The target was a bacterial NifU-like protein: MQDLTDLYQSVILDHNRRPRNRGKLPTANRVAHGENPSCGDQCTVYLRLDGDRIGDISFDGSGCAISQASASLMTLNLKGKTAPEAEAIYADVHHLVTTGKVDENNLSDLAALAGVHQFPARIKCATLGWHAALNALKGDPITATTETHKD

The starting binder was an 87-residue helical miniprotein: DEEEEEELEKLLYRLLNAIIDLEFLFAENPDKFSEEEKKRLYELRDKYKDIVTDEEIDEHMRKFIKKIEELIDEIEDFYEEMKKKLN

Predicted structure:
């Protein structure tokens, strides 16, 4: 059990040290923003939808170690996917972060997020980037804040 | 060398755990802290990010070991201060 905990920490640290697909995406045709006021996290997801597939995807923003690592993992898992495929992947992630149960037949770095299930506030951190990505696929930019922006 | 690499790795995990614990304390108590205290959390998150993303960390291990130890102390001291306010 401790070796699995160390493995999960190493994935979180790796994605904090070397975030994948971080920054604005100049070719993006879809953008969405999300915020988690509880911990001051914000995440913007940029993606380019090529027909029905995500041709490229990036994230930017500031946030806790968990939300940043989760957003980085999200970009790797959603690149090349259709919207229905992205929704199915997120359903698996939601199950993972709410139950902590790892599917041994789907060995993925996403398993590093399993530990958040013990802490409901961390589930919000872990899912922020995923919600922003799914909102960007719908073409409806959504701000998850108590303040309303003119738009 | 191997001893510095091992020490650096241990410190990076300690730093990660320290910042996560601090972030968790704030996330579970969203209305218990002032804007000044939240600003200090955000400053420590920025310091954490700057250290762990620095591309020179592997080339200058002794320099970063000291920086990481200092940041760990800063985060842990702030965490204990904030935890005492909740009691």
């Amino acid at each position: 059990m401790q070796d699995l905990t160390d493995l999960y920490q190493s994935v979180i640290l790796d994605h904090n040290r070397r975030p994948r697909n971080r920054g604005k995406l100049p070719t993006a045709n879809r953008v969405a923003h999300g915020e988690n006021p509880s911990c001051g996290d914000q995440c913007t997801v940029y993606l380019r939808l090529d027909g029905d597939r995500i041709g490229d995807i990036s994230f930017d923003g500031s946030g806790c170690a968990i939300s940043q690592a989760s957003a980085s993992l999200m970009t790797l898992n959603l690149k090349g996917k259709t919207a229905p495929e992205a929704e199915a992947i997120y359903a698996d992630v939601h199950h993972l972060v709410t139950t902590g149960k790892v599917d041994e037949n789907n060995l993925s770095d996403l398993a590093a997020l399993a530990g958040v299930h013990q802490f409901p506030a961390r589930i919000k951190c872990a899912t922020l980037g995923w919600h922003a990505a799914l909102n960007a696929l719908k073409g409806d930019p959504i701000t998850a804040t108590t303040e309303t922006h003119k738009d | 060398d191997e001893e510095e690499e091992e020490e650096l790795e241990k410190l990076l995990y300690r730093l990660l755990n320290a910042i996560i614990d601090l972030e968790f304390l704030f996330a579970e108590n969203p209305d218990k802290f002032s804007e000044e205290e939240k600003k200090r959390l955000y400053e420590l998150r920025d310091k954490y990010k700057d250290i762990v993303t620095d591309e020179e960390i592997d080339e200058h291990m002794r320099k970063f070991i000291k920086k990481i130890e200092e940041l760990i102390d800063e985060i842990e001291d702030f965490y204990e201060e904030m935890k005492k306010k909740l009691n």

The site comprised a helical stretch of the target from Tyr8 to Arg17, a segment from Ser38 to Asp41, a patch from Ser62 to Gln68, and the region around Phe119 and Arg122. The binder met it mainly with its first two helices. All structures and binding outcomes here were predicted, not measured. Every substitution was in the binder, and the residues named as contact partners belong to the target.

The first design combined Tyr13Phe and Asn17Leu in the first helix. Tyr13 lay against the target's Gln9, Ser10 and Leu13, and Asn17 hydrogen-bonded to Gln9. Together, the substitutions lowered predicted affinity. Phe13 kept the same neighbours, but Leu17 could only rest against Gln9, and the binder shifted position. Removing polar groups beside a glutamine may have been costly, though neither change was tested alone.

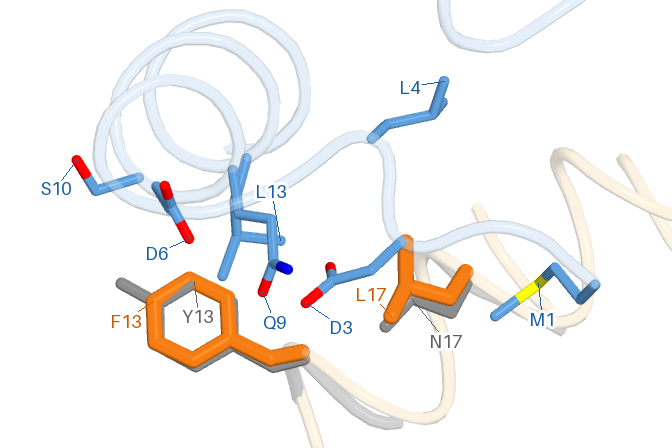
Tyr13Phe and Asn17Leu near the target's Gln9, Ser10 and Leu13, with old side chains gray, new ones orange and target residues blue. Dashes in these pictures mark polar contacts in a single prediction; the description keeps to bonds found in a majority of the models.

Glu28Phe replaced a first-helix residue that only grazed the target's Phe119 and Ala121. This form was predicted to grip far less tightly. The ring settled against Ala121, while the binder's Arg45 lost its hydrogen bond to the Gly40 backbone. Bulk at this edge may have disturbed the fit elsewhere.

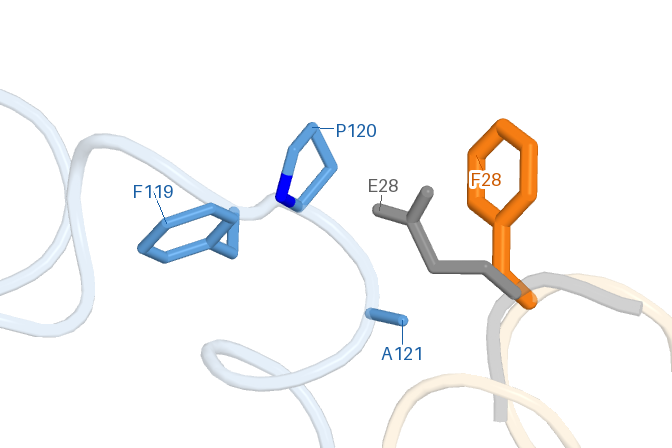
Glu28Phe beside the target's Phe119, Pro120 and Ala121.

Leu12Met and Glu23Gln came next, both in the first helix. Leu12 brushed the target's Leu13 and Arg17, while Glu23 touched Cys64 and hydrogen-bonded to the Ala65 backbone. The pair left the modelled hold looser. Met12 made fuller contact and Gln23 kept the old partners, but the binder's Arg45 lost its Cys39 backbone bond and its salt bridge to Asp41. Removing the negative charge may have unsettled that neighbouring network.

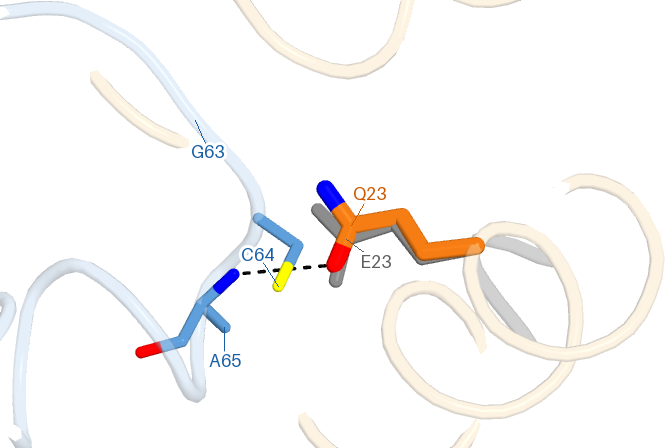
Glu23Gln beside the target's Gly63, Cys64 and Ala65.

Phe24Thr and Thr53Arg changed one residue in each contacting helix. Phe24 lay against the target's Phe119 and Arg122, and Thr53 against Arg17. Predicted affinity rose, and this became the best design so far. Thr24 hydrogen-bonded to Arg122, and the binder's Glu23 gained a salt bridge to the same arginine. Arg53 lay along Arg17 and Pro19 and hydrogen-bonded to Gln68 and the Asn16 backbone, despite the like charge of the target's Arg22 nearby. The added polar contacts probably helped, but the credit could not be divided.

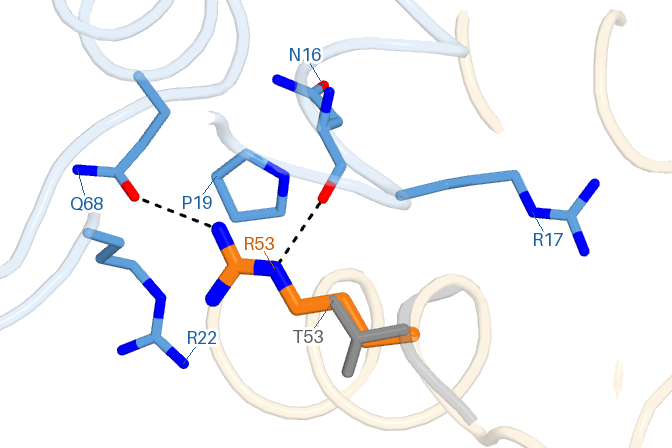
Thr53Arg among the target's Asn16, Arg17, Pro19, Arg22 and Gln68.

Leu16Val and Arg45Lys shortened two side chains. Leu16, in the first helix, nestled against the target's Gln9, Ile12 and Leu13. Arg45, in the second, bonded to the Cys39 and Gly40 backbone, paired with Asp41 and touched Gly63 and Cys64. This form was predicted to bind far more weakly. Val16 reached only Leu13, and Lys45 kept Asp41 and Cys64 but lost the backbone bonds. Either loss could have contributed.

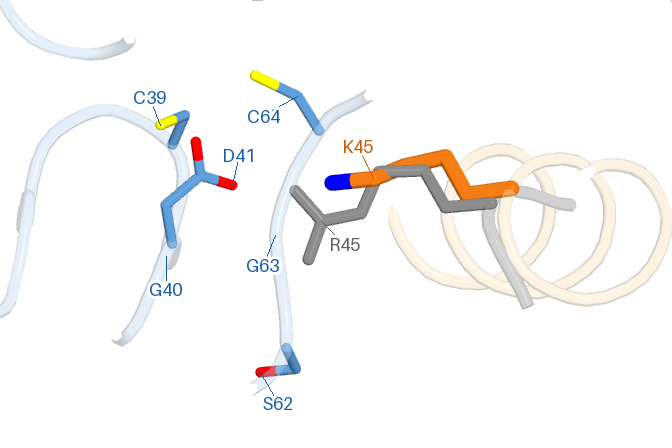
Arg45Lys between the target's Cys39 to Asp41 and Ser62 to Cys64.

Asn17His was paired with Asp58Glu. Asn17 touched the target's Leu4 and hydrogen-bonded to Gln9, while Asp58, in a loop, now only skimmed Arg17 and Arg18. The computed hold was looser than that of the best design so far. His17 kept the Gln9 bond but not the Leu4 contact, and Glu58 found no lasting partner. These small differences offered no clear explanation.

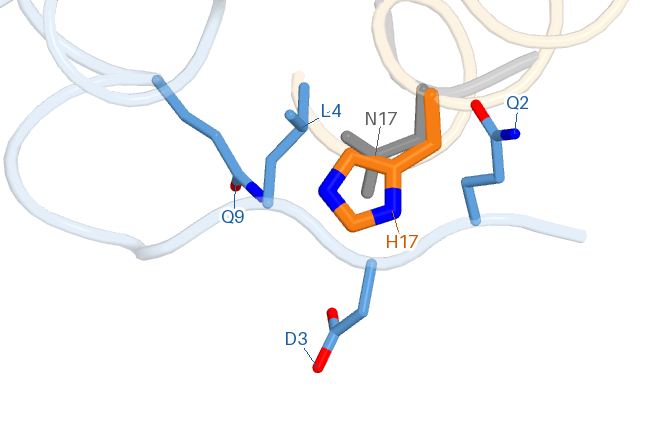
Asn17His near the target's Leu4 and Gln9.

Arg53His altered the side chain that lay along the target's Arg17 and Pro19 and bonded to Asn16 and Gln68. It lowered predicted affinity. Histidine kept only the Pro19 contact, suggesting that arginine's reach and hydrogen-bonding tip were worth the nearby positive charge of the target's Arg22.

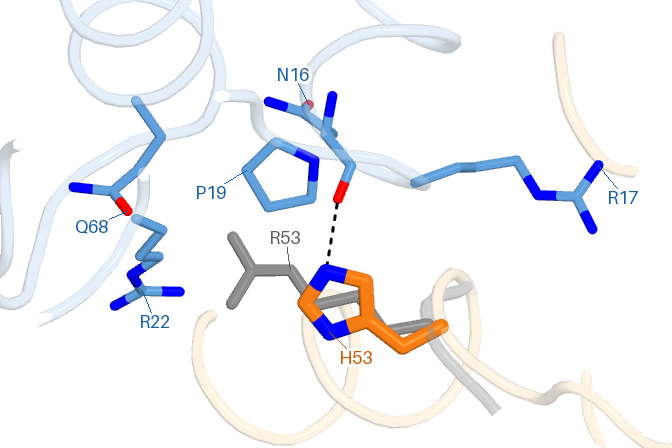
Arg53His among the target's Asn16, Arg17, Pro19, Arg22 and Gln68.

Phe26Tyr added a hydroxyl to a first-helix ring at the fringe of the target's Ser38. The tyrosine form gripped less tightly in the prediction. It merely grazed Ser38 and Cys39 and made no hydrogen bond, so the contacts did little to explain the decline.

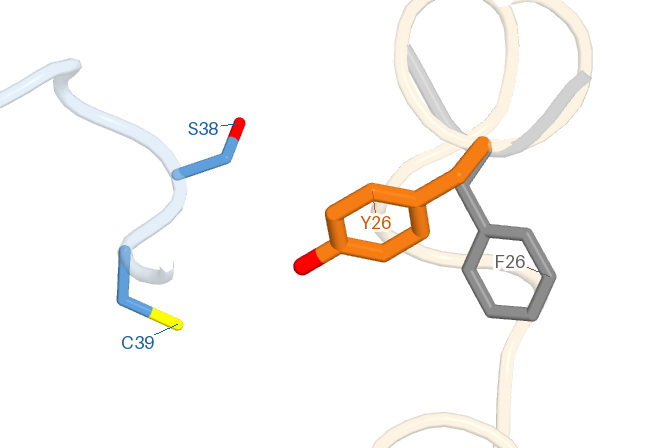
Phe26Tyr beside the target's Ser38 and Cys39.

Leu16Phe put a ring where leucine met the target's Gln9, Ile12 and Leu13. It left the predicted hold looser. Phenylalanine kept those partners, and the binder's Ile20 gained Ile66 while its Asp21 lost Met1. Taken with the earlier valine design, this suggested that leucine's size and shape suited the spot.

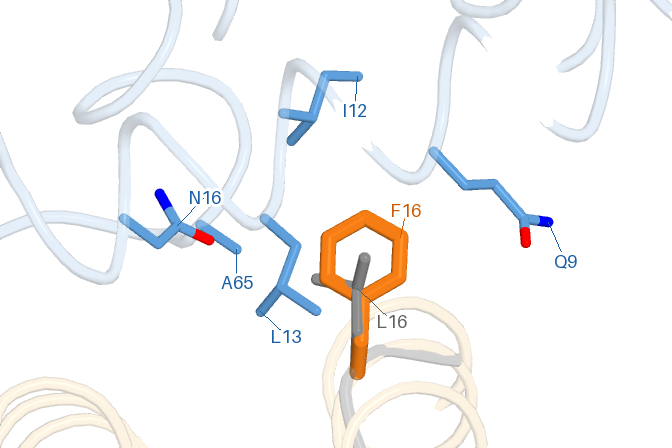
Leu16Phe against the target's Gln9, Ile12 and Leu13.

Tyr79Arg changed a third-helix residue that had only glancing contact with the target's Met1. Computed affinity fell. Arg79 had no stable partner, and the binder's Asp21 again lost Met1. So peripheral a change was hard to interpret, and the cause may have lain within the binder's own fold.

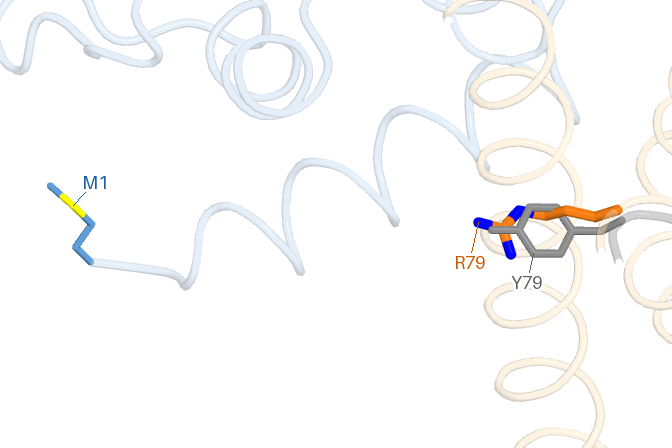
Tyr79Arg near the target's Met1.

Ile20Val trimmed a first-helix residue that touched the target's Leu4 and Ala65 and bonded through its own backbone to Arg122. The valine form was predicted to grip about as tightly, and it was not adopted. The side-chain contacts vanished while the backbone bond stayed, so those contacts had apparently contributed little.

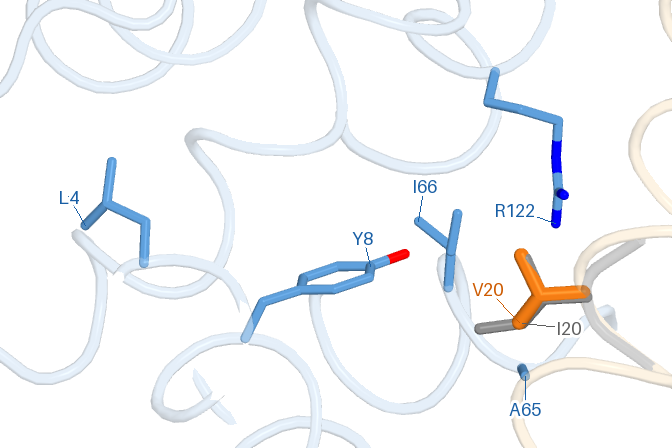
Ile20Val near the target's Leu4, Ala65 and Arg122.

Thr24Ser and Arg45Ile were tried together. Thr24 both touched and hydrogen-bonded to the target's Arg122, and Arg45 linked Cys39, Gly40 and Asp41 with Gly63 and Cys64. The modelled hold loosened. Ser24 kept only the hydrogen bond, and nonpolar Ile45 just brushed Gly63. The binder's Tyr42 picked up bonds to Cys39 and Asp41, apparently without making up for the combined losses.

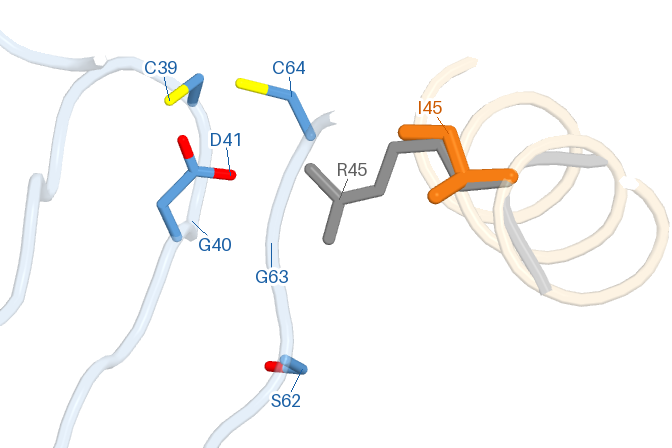
Arg45Ile between the target's Cys39 to Asp41 and Ser62 to Cys64.

Thr24Asn and Arg53Ile replaced the threonine bonded to the target's Arg122 and the arginine bonded to Asn16 and Gln68. They reduced predicted affinity. Asn24 still bonded to Arg122 and added Phe119, but the binder's Ile20 lost its backbone bond to Arg122. Ile53, like histidine before it, touched only Pro19, again hinting that this position called for a long, polar side chain.

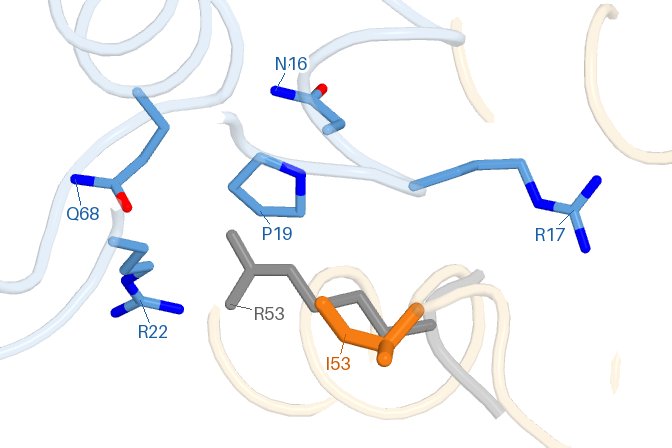
Arg53Ile among the target's Asn16, Arg17, Pro19, Arg22 and Gln68.

Glu23Tyr was combined with Arg45Lys. Glu23 engaged the target's Cys64, Ala65 and Arg122, and Arg45 met Cys64 too, along with Gly63 and Cys39 to Asp41. This form was predicted to grip far less tightly. It could not be placed reliably on the target, so its contacts were unknown. Swapping an acid for a bulky ring while also altering Arg45 may have disrupted the area around Cys64.

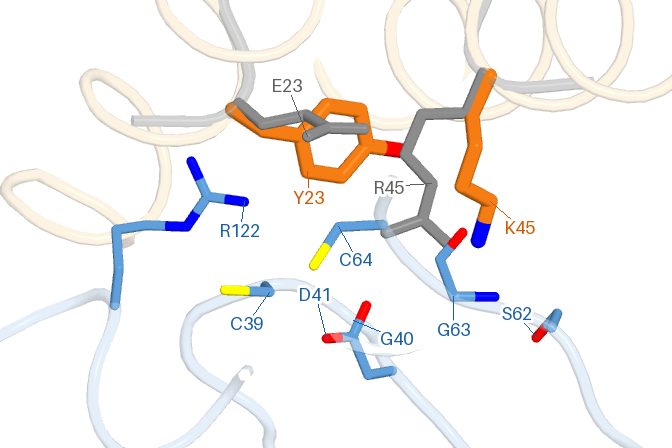
Arg45Lys and Glu23Tyr, overlaid on the earlier design's pose, near the target's Asp41, Cys64 and Arg122.

Glu23Gln was then tried alone, on a glutamate that touched the target's Cys64, bonded to the Ala65 backbone and, unlike in the starting binder, paired with Arg122. It left the predicted hold far looser. Glutamine kept Cys64 and Ala65 but lost the salt bridge, and the binder's Arg45 once more lost its bonds to Cys39 and Asp41. Because the two side chains are so similar in shape, the negative charge was probably what mattered.

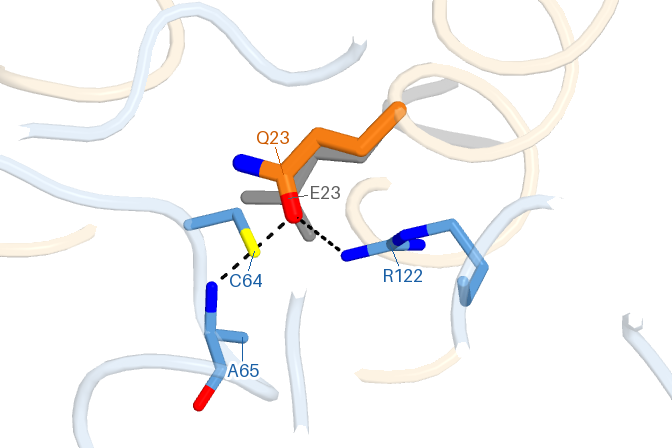
Glu23Gln beside the target's Cys64, Ala65 and Arg122.

Lys67Ile changed a third-helix residue with no persistent target contact. It raised predicted affinity and was carried forward in the new best design so far. Isoleucine had no lasting contact either, so the interface did not explain the gain. Better packing within the binder was one possibility.

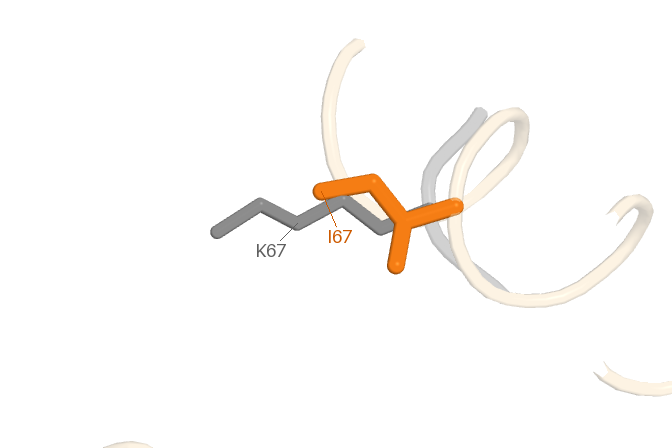
Lys67Ile, with no target residue close enough to be drawn.

Arg45Thr and Lys49Asn both lay in the second helix. Arg45 held its network around the target's Asp41, and Lys49 hydrogen-bonded to the Gly63 backbone. This form gripped about as tightly in the model and was not kept. Asn49 preserved the Gly63 bond, but Thr45 only skimmed Gly63 and Cys64, and the binder's Val52 and Arg53 lost their hydrogen bonds. New packing by its Leu12 and Val52 may have compensated. Arg45 was evidently not indispensable in this setting.

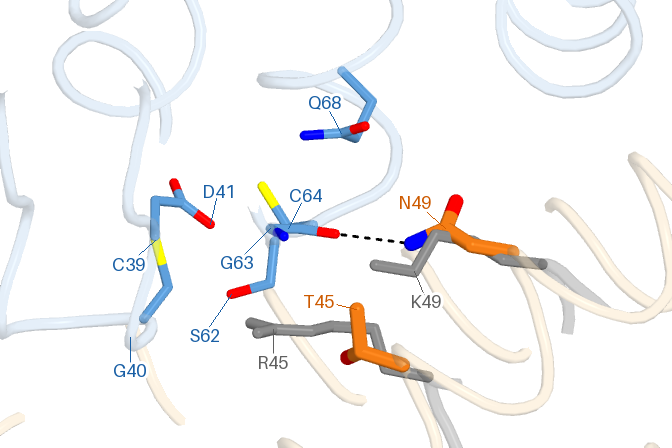
Arg45Thr and Lys49Asn near the target's Asp41, Gly63, Cys64 and Gln68.

Ile20Met was paired with Lys49Phe. Ile20 by now offered only its backbone bond to the target's Arg122, and Lys49 its bond to Gly63. The pair left the predicted hold tighter, giving a new best design so far. Met20 kept its backbone bond and reached Tyr8 and Ile66, while Phe49 traded the Gly63 bond for packing against Asn16, Cys64 and Gln68. Covering more target surface with nonpolar side chains probably helped, though neither substitution was isolated.

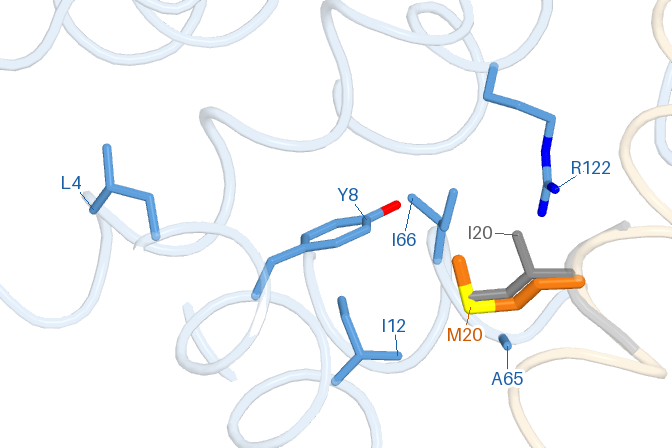
Ile20Met near the target's Tyr8, Ile66 and Arg122.

Met20Trp enlarged the residue lying against the target's Tyr8 and Ile66. Predicted affinity stayed about the same, and methionine was retained. Tryptophan kept Ile66 and the backbone bond but exchanged Tyr8 for packing on Phe119 and Arg122, apparently an even trade.

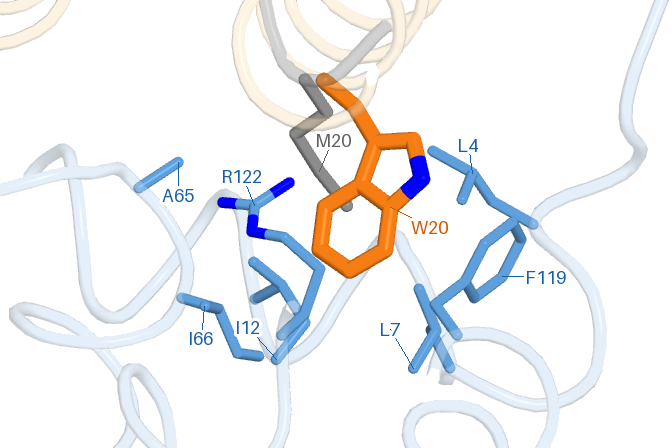
Met20Trp near the target's Ile66, Phe119 and Arg122.

The best design overall carried Ile20Met, Phe24Thr, Lys49Phe, Thr53Arg and Lys67Ile. It was predicted to bind far better than the starting binder, with a confidently modelled interface.

Its sequence was: DEEEEEELEKLLYRLLNAIMDLETLFAENPDKFSEEEKKRLYELRDKYFDIVRDEEIDEHMRKFIKIIEELIDEIEDFYEEMKKKLN

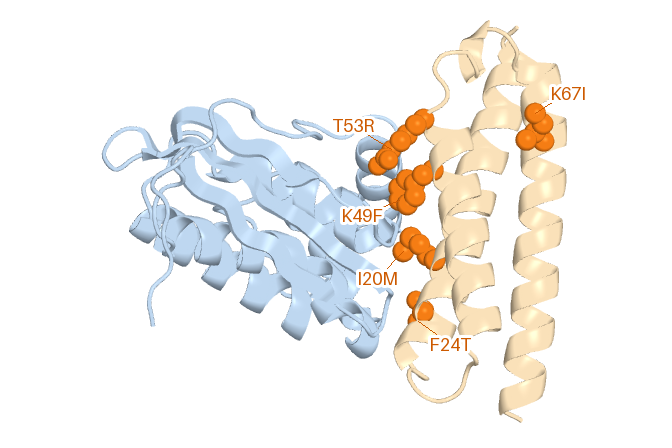
The final complex, with the target pale blue, the binder pale orange and the side chains that differ from the start as orange spheres.

For this target, the predictions favored a binder with glutamate at position 23, facing the target's Ala65 backbone and Arg122, and arginine at 53, reaching Asn16, Arg17 and Gln68. Leucine was preferred at 16, against the target's Gln9, Ile12 and Leu13. Polar contacts from the binder's Asn17 to Gln9 and Thr24 to Arg122, and packing by its Tyr13 and Tyr48, completed much of the interface, although these were never tested singly. Arginine at 45 suited the target's Asp41 and nearby backbone, yet threonine was tolerated alongside Asn49. Position 20 accepted nonpolar side chains of varied size, and methionine there was favored together with phenylalanine at 49. Isoleucine at 67 helped from outside the interface.

The predictions argued most strongly against removing the charge at binder position 23 or putting phenylalanine at 28, and both designs with lysine at 45 fared very poorly, though each had a second substitution. They also disfavored shorter side chains at 53, phenylalanine at 16, tyrosine at 26 and arginine at 79.